Nanobody variants against a YdhG-like domain-containing protein

The target is a YdhG-like domain-containing protein from Actinomycetes.

Target sequence: MSEKTMTVNEYLDGVDPDFRTELERIRKLVIELVPSVEESMSYRMPTLKYKDRALVYFTASKKHMSFYPSSWAIDEFKDRLQGYKTSAHAIQFTLDKPLPTELIEDLVLFHKRQIDEDRH

Starting nanobody, numbered sequentially along its chain: EVQLVESGGRLVRTGGSLRLSCAASGSTISNYNLGWFRQAPGKEREVVAIILDGINATWHADFVKGRFTISRDNAKNTVYLQMNSLKPEDTAVYYCAAERESTSEMYWGQGTQVTVSS

Backbone model:
Amino acid sequence: MSEKTMTVNEYLDGVDPDFRTELERIRKLVIELVPSVEESMSYRMPTLKYKDRALVYFTASKKHMSFYPSSWAIDEFKDRLQGYKTSAHAIQFTLDKPLPTELIEDLVLFHKRQIDEDRH
Amino acid sequence: EVQLVESGGRLVRTGGSLRLSCAASGSTISNYNLGWFRQAPGKEREVVAIILDGINATWHADFVKGRFTISRDNAKNTVYLQMNSLKPEDTAVYYCAAERESTSEMYWGQGTQVTVSS
């Protein structure tokens, strides 16, 4: 049978309380924006899946949080991400400079549209 | 179903380098999230690095940051783990893993032993 898998709630229970509050905000925002997402854990990282594909991941470390809207979304929105530390795949942020609601929505909807268009 | 076979594990000295390979068969790796895990004696298996295909991303655990790099070669259907600046605490059995993104079903290799001596 499959290995025991941590839930997203269990992951968040182990996160710094202030980071947990912010990740819960993002979690709720994505669910309200795309009500059909299903949450799961992939390689111990929380993900929200849309149509059986990973829509986003979100994580916390000891010093920051990370949002993973896809490399494609990060590339598309690079001008709006100038104030954040980014890699090809992740946006790092802190409590002092959280990701604005509108930015999260635009990143998510961009990747959702690609999934709807059956991009491979 | 995908089958995974690791190779390249051996004894190396502290500070040395080693590349692990994971050959996949039965399916292409382009349909999977890919990872390397390790398990030292008496410890729980832990994730070392992953490739998240659905978002085109790679991730590395903090304890290997800057020292280990996961990569893949889709043409050879192979996943790699480049390990540099090896430490005795890196001694473990290393496992290749594949997760079908749509179902979260996990497939594992048999493991390859890496031993780092002083």
């Amino acid at each position: 049978m499959s290995e025991k898998t941590m839930t997203v709630n269990e992951y968040l229970d182990g996160v710094d309380p202030d980071f947990r509050t912010e990740l819960e905000r993002i979690r709720k925002l994505v669910i309200e924006l795309v009500p059909s997402v299903e949450e799961s854990m992939s390689y111990r990282m929380p993900t929200l899946k849309y149509k059986d594909r990973a829509l986003v991941y979100f994580t916390a470390s000891k010093k920051h949080m990370s949002f993973y809207p896809s490399s494609w979304a990060i590339d598309e929105f690079k001008d709006r991400l100038q104030g954040y530390k980014t890699s090809a795949h992740a946006i790092q942020f802190t409590l002092d400079k959280p990701l604005p609601t509108e930015l999260i929505e635009d990143l998510v909807l961009f990747h959702k549209r690609q999934i709807d268009e059956d991009r491979h | 179903e995908v089958q995974l076979v690791e190779s390249g594990g051996r004894l190396v000295r502290t500070g040395g380098s080693l590349r692990l390979s994971c050959a996949a068969s039965g399916s292409t790796i382009s349909n999977y999230n890919l990872g390397w895990f390790r398990q030292a004696p008496g410890k729980e298996r832990e994730v070392v690095a992953i490739i998240l295909d659905g978002i085109n991303a790679t991730w590395h655990a903090d304890f290997v940051k800057g020292r280990f790099t996961i990569s893949r070669d889709n043409a050879k259907n192979t996943v790699y783990l480049q390990m540099n600046s090896l430490k005795p605490e890196d001694t473990a059995v290393y496992y290749c893993a594949a997760e079908r993104e749509s179902t979260s079903e996990m497939y594992w290799g048999q493991g390859t032993q890496v031993t780092v001596s002083s």

Every structure and effect reported here rests on computer prediction rather than measurement.

Problem 1. What's the verdict on the swaps T58V and S102A in the starting binder?

Solution. Neutral: predicted binding is about unchanged, so the start remains the working design. Binder position 58 trades a backbone hydrogen bond to target H89 for packing against it, while the smaller A102 nearly loses contact with target D52. Binder I55 also gains contact with target A54. These small changes may offset one another.

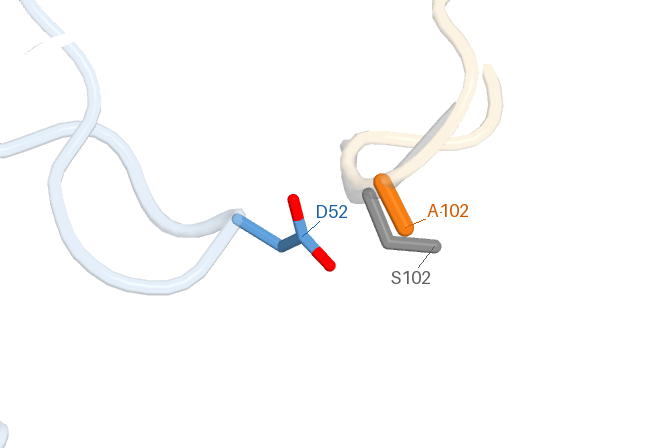
S102A beside target D52, with the old side chain gray, the new one orange and the target blue. Throughout, dashed lines are the polar contacts of just the one model drawn; the description keeps to bonds found in a majority of the models.

Problem 2. Would the N33L and I50W variant bind more weakly than the working design, or more strongly?

Solution. More weakly, the prediction suggests. Binder N33 hydrogen-bonds to target S42, and both N33 and I50 rest against target Y43. Leucine cannot make that side-chain bond, and tryptophan may crowd the tyrosine, though the variant cannot be placed reliably enough to tell.

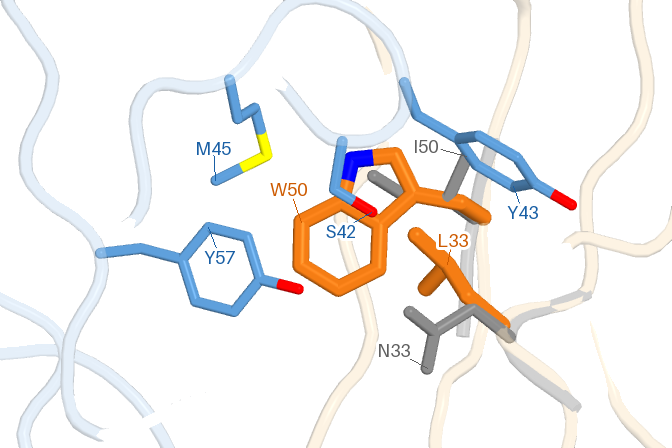
N33L and I50W laid onto the earlier pose, near target S42, Y43, M45 and Y57.

Problem 3. Is binding preserved with I50L and E99K?

Solution. No, predicted binding is greatly reduced, and the new contacts are uncertain. Both original residues touch target Y43, and binder E99 also hydrogen-bonds to target S42. Lysine reverses the charge and cannot accept that bond, which plausibly matters more than exchanging isoleucine for leucine.

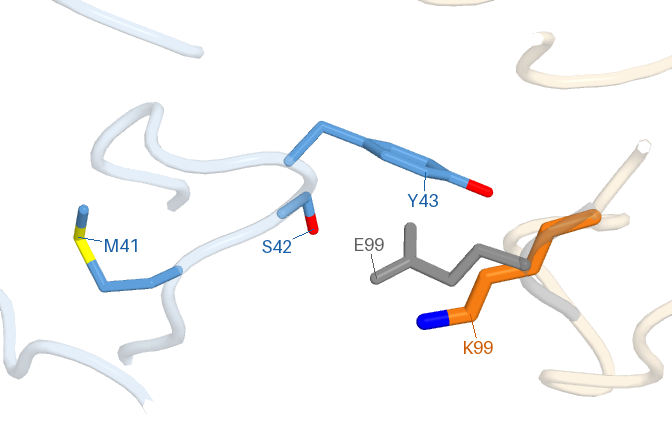
E99K with target M41, S42 and Y43.

Problem 4. Is I50L harmful or helpful when paired with E99R?

Solution. The pair is predicted to be very harmful, leaving no dependable binding geometry. Like lysine, arginine puts a long, positive hydrogen-bond donor where glutamate meets target S42. Both rounds include I50L, however, so its share of the loss is unknown.

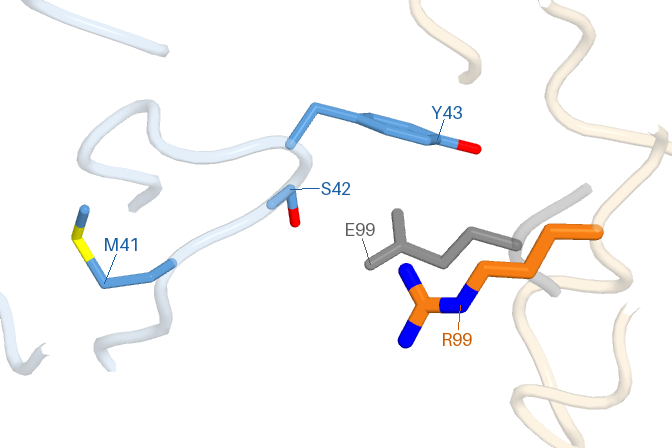
E99R with target M41, S42 and Y43.

Problem 5. Could you say whether T58I with E99D is a favourable change?

Solution. It is unfavourable, with weaker binding expected. Binder T58 bonds to target H89 through its backbone, which isoleucine retains. Aspartate keeps the charge of binder E99 but is one carbon shorter, so it may fall short of target S42. The modelled complex is too uncertain to confirm this.

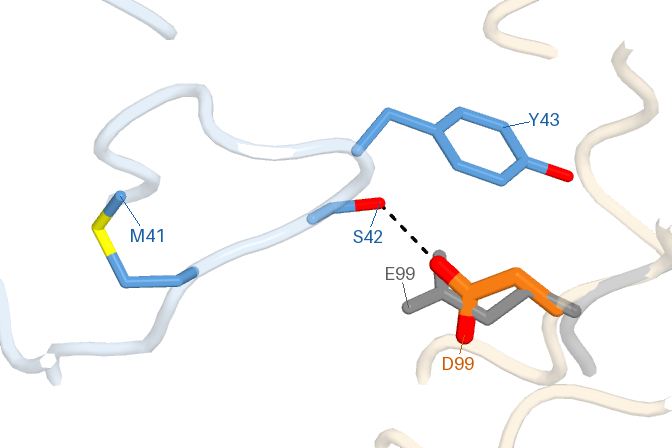
E99D with target M41, S42 and Y43.

Problem 6. What's the verdict on L34D with T58I?

Solution. Favourable: predicted binding improves, and both swaps enter the working design. The contacts do not explain why. Binder position 34 only grazes target Y43 before and after, position 58 loses its hydrogen bond to target H89, and binder N33 loses its bond to target S42. Since T58I is tolerated here, E99D looks the likelier cause of the previous round's loss.

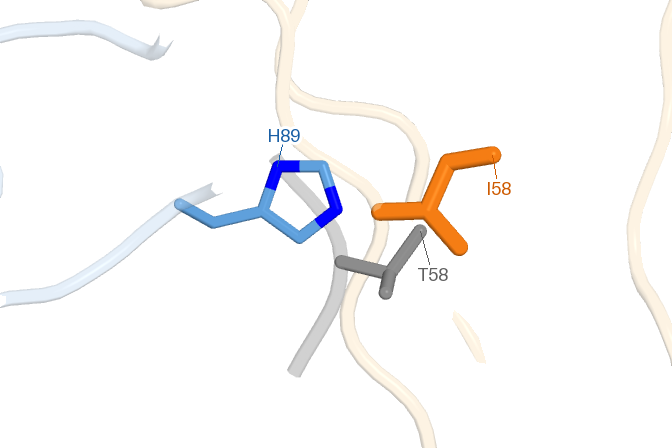
T58I beside target H89.

Problem 7. Would L52I with D53P bind more weakly than the working design, or more strongly?

Solution. More weakly, by prediction, so neither swap is kept. Binder position 52 still lies against target Y57, and position 53 still skims target W72. Binder I55 gains contact with target A54 and binder A97 gains a backbone bond to target Y43, but binder N56 loses its backbone bond to target S71. Proline's rigidity may distort this loop, CDR2.

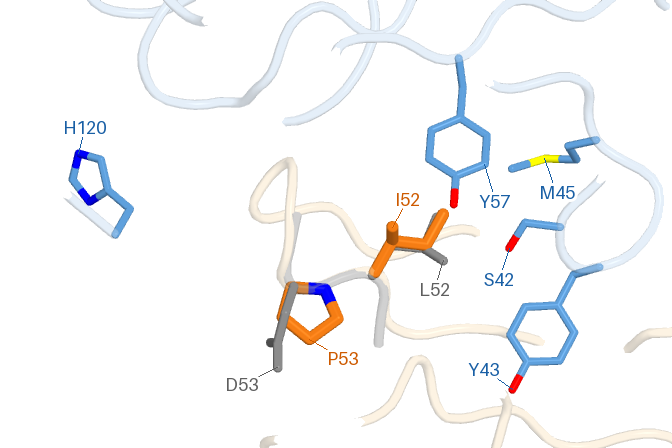
L52I and D53P with target Y43, M45, Y57 and H120.

Problem 8. Does the E99Y and S102T variant preserve binding?

Solution. No, computed binding falls sharply, with no trustworthy placement on the target. A bulky ring replaces the glutamate that fits against target S42 and Y43, and threonine adds a methyl group near target D52. Binder position 102 tolerates alanine in round 1, so suspicion falls mainly on E99Y.

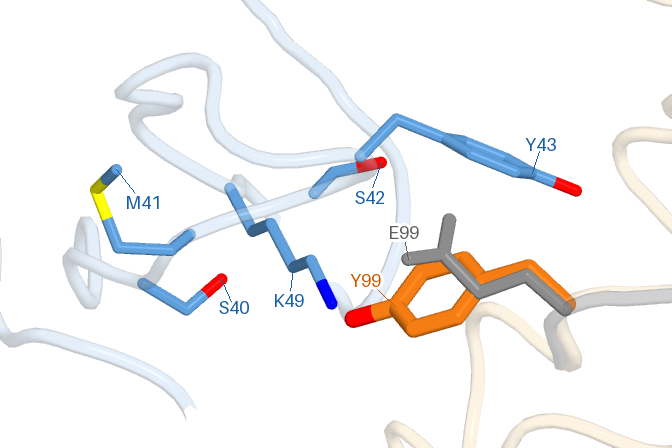
E99Y laid onto the earlier pose, near target S42, Y43 and K49.

Problem 9. Is N33Y with S102V harmful or helpful?

Solution. Very harmful, according to the prediction. Binder N33 makes a backbone hydrogen bond to target Y43, and binder S102 touches target D52. The new arrangement is unclear, but tyrosine may be too large for the first site, and nonpolar valine may be a poor neighbour for a carboxylate at the second.

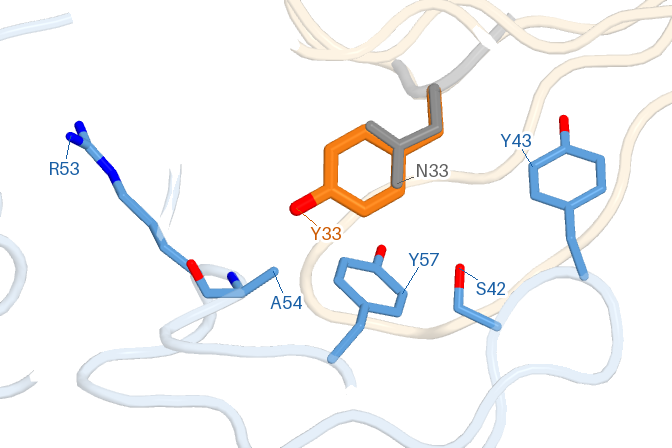
N33Y laid onto the earlier pose, near target S42, Y43 and Y57.

Problem 10. Would you call G54S with N56G favourable for binding?

Solution. No, it is predicted to be strongly unfavourable, and no clear binding mode emerges. The backbone of binder G54 bonds to target H111, while binder N56 bonds to target S71 and leans on target W72. Serine may restrict a turn that glycine allows, and N56G removes a side chain that grips the target helix.

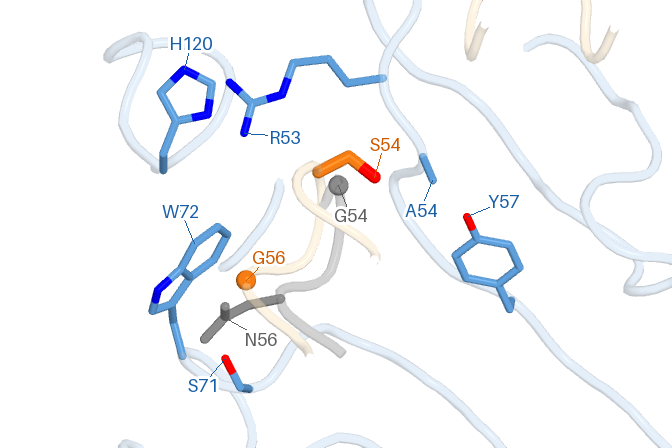
G54S and N56G with target A54, Y57, S71 and W72.

Problem 11. What's the verdict on N33R with E105R?

Solution. Unfavourable, with much weaker predicted binding and no reliable new contacts. Binder N33 sits close to target Y43, whereas binder E105 has no steady partner. Crowding at position 33 would fit the losses with leucine and tyrosine there, although the added positive charge could also contribute.

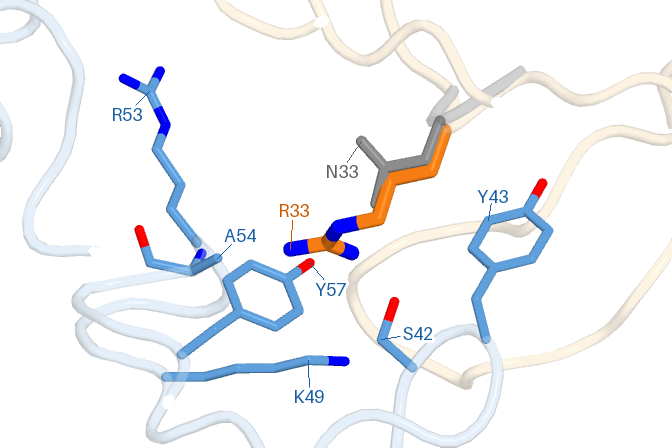
N33R laid onto the earlier pose, near target S42, Y43, K49 and R53.

Problem 12. Would L52D with S104V make binding weaker or stronger?

Solution. Much weaker, as modelled. Binder L52 presses against target Y57, and binder S104 hydrogen-bonds to target K49. The variant's geometry is unresolved, but both swaps appear mismatched: one puts a charge at a hydrophobic contact, and the other removes the hydroxyl facing the lysine.

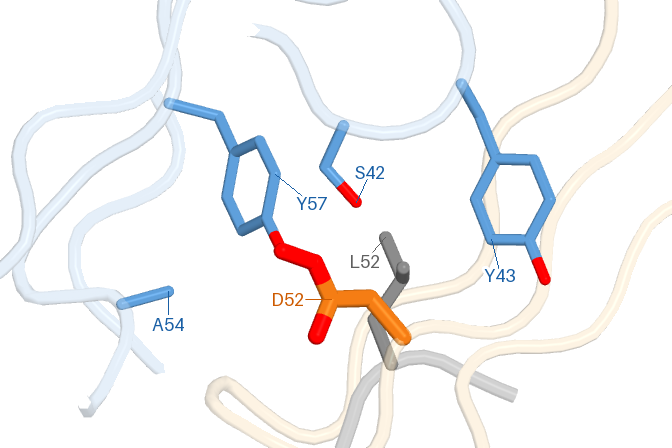
L52D with target S42, Y43, A54 and Y57.

Problem 13. Is binding preserved with I55N and E101N?

Solution. No, it is expected to drop steeply, and the binder's position becomes uncertain. Binder I55 nestles among target Y57, Y68 and S70, a largely aromatic patch that probably suits polar asparagine poorly. Binder E101 lies along target R53 and bonds to the backbone of target A54, contacts that a shorter, uncharged side chain may lose.

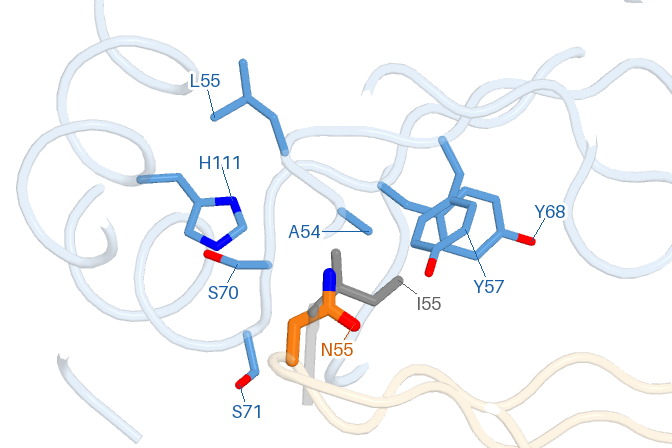
I55N with target Y57, Y68, S70 and S71.

Problem 14. Is D53I with A97V harmful or helpful?

Solution. Very helpful, by prediction, and both swaps join L34D and T58I in the working design. Binder A97 hardly reaches target Y43, but the larger valine packs against it, plausibly filling a gap. Binder position 53 only brushes target W72 either way, though shedding its charge may matter. Neither swap is tested alone, so the gain belongs to the pair.

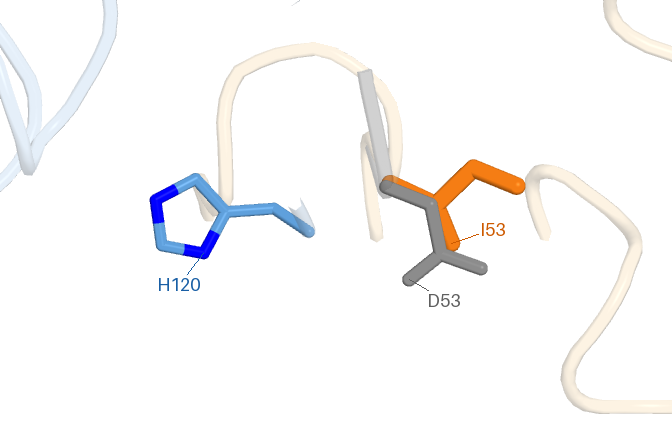
D53I beside target H120.

Problem 15. Could you say whether I55T with S102P is favourable?

Solution. It is highly unfavourable for predicted binding, with no convincing fit to the target. Threonine keeps isoleucine's branching but offers less hydrophobic surface to target Y57 and Y68. Proline may also bend the binder's CDR3 loop where S102 meets target D52.

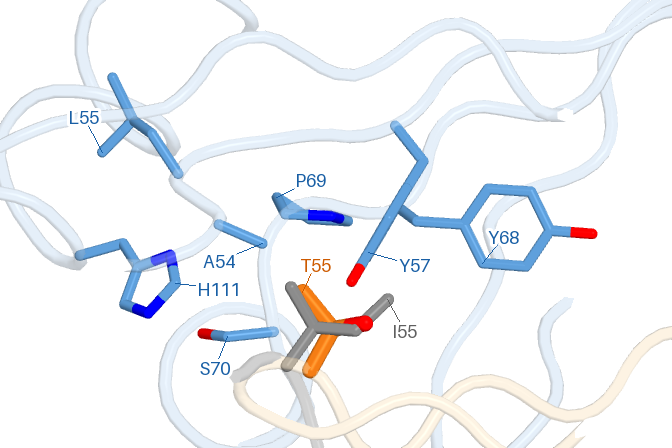
I55T with target Y57, Y68 and S70.

Problem 16. What's the verdict on D34L with N56G?

Solution. Unfavourable, with far weaker computed binding and an ill-defined complex. D34L restores the starting residue at the fringe of target Y43. N56G again strips away the side chain that meets target S71 and W72. Its recurrence in a large loss suggests that the asparagine matters, though undoing a round 6 swap may add to the cost.

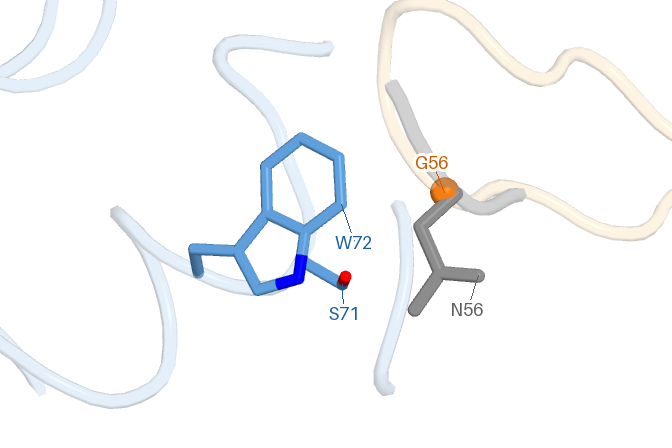
N56G with target S71 and W72.

Problem 17. Would the I53Y and I55N variant bind more weakly than the working design, or more strongly?

Solution. Far more weakly, the prediction indicates, and its contacts cannot be assigned with confidence. Binder I53 scarcely meets target W72, whereas binder I55 is seated against target Y57 and Y68. Every polar replacement at position 55 accompanies a large loss, which points to lost hydrophobic packing without clearing I53Y.

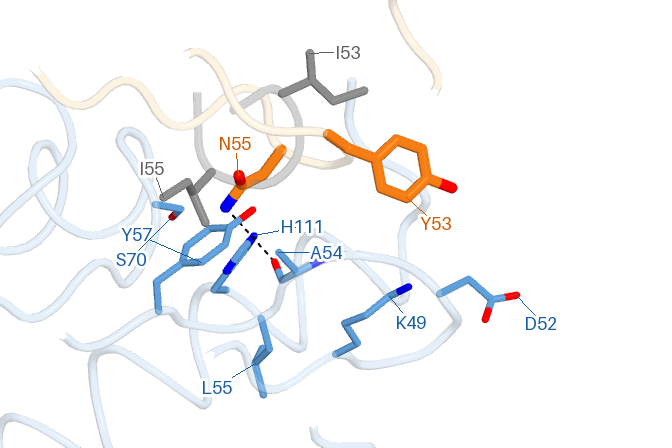
I53Y and I55N with target D52, A54, Y57, S70 and H111.

The best design overall comes from round 14 and carries L34D, D53I, T58I and A97V. It is predicted to bind far better than the start, with moderate confidence in its modelled interface.

Final sequence: EVQLVESGGRLVRTGGSLRLSCAASGSTISNYNDGWFRQAPGKEREVVAIILIGINAIWHADFVKGRFTISRDNAKNTVYLQMNSLKPEDTAVYYCVAERESTSEMYWGQGTQVTVSS

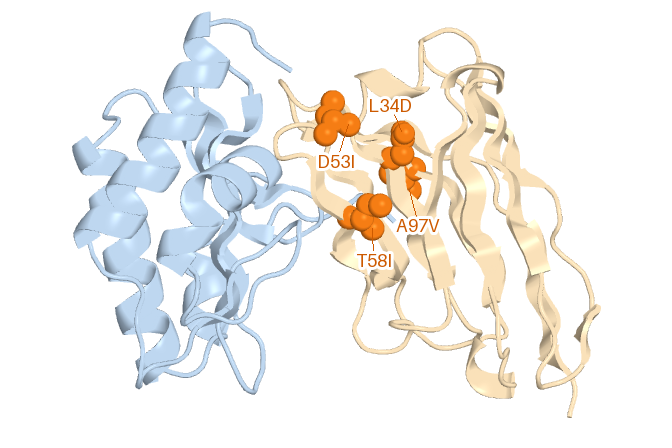
The whole final complex, with the target pale blue, the binder pale orange and side chains that differ from the start as orange spheres.

The predictions favour a binder that surrounds target Y43. Binder F37, I50, V97 and M106 supply hydrophobic packing, while binder N33 and G35 add backbone hydrogen bonds. Beside them, binder E99 bonds to target S42 and the backbone of target Y43, and glutamate's length and charge both appear useful.

In CDR2, they favour aliphatic side chains at binder L52, against target M45 and Y57, and at binder I55, against target Y57, Y68 and S70. Binder W59 also covers target M45. Glycine at binder position 54 and asparagine at 56 seem to suit the hydrogen bonds to target H111, S71 and H89. Along the target's charged stretch of K49, D52 and R53, the preferred partners are polar, chiefly binder E101 and S104. Binder D34, I53 and I58 are worth keeping, although their contacts show no clear reason.

Because the swaps all come in pairs, advice on any single position is an inference. The predictions favour avoiding extra bulk at binder positions 33 and 50, polar residues at 52 and 55, proline at 53 and 102, loss of the hydrogen-bonding side chains at 56, 101 and 104, and a shorter, aromatic or positive replacement for E99.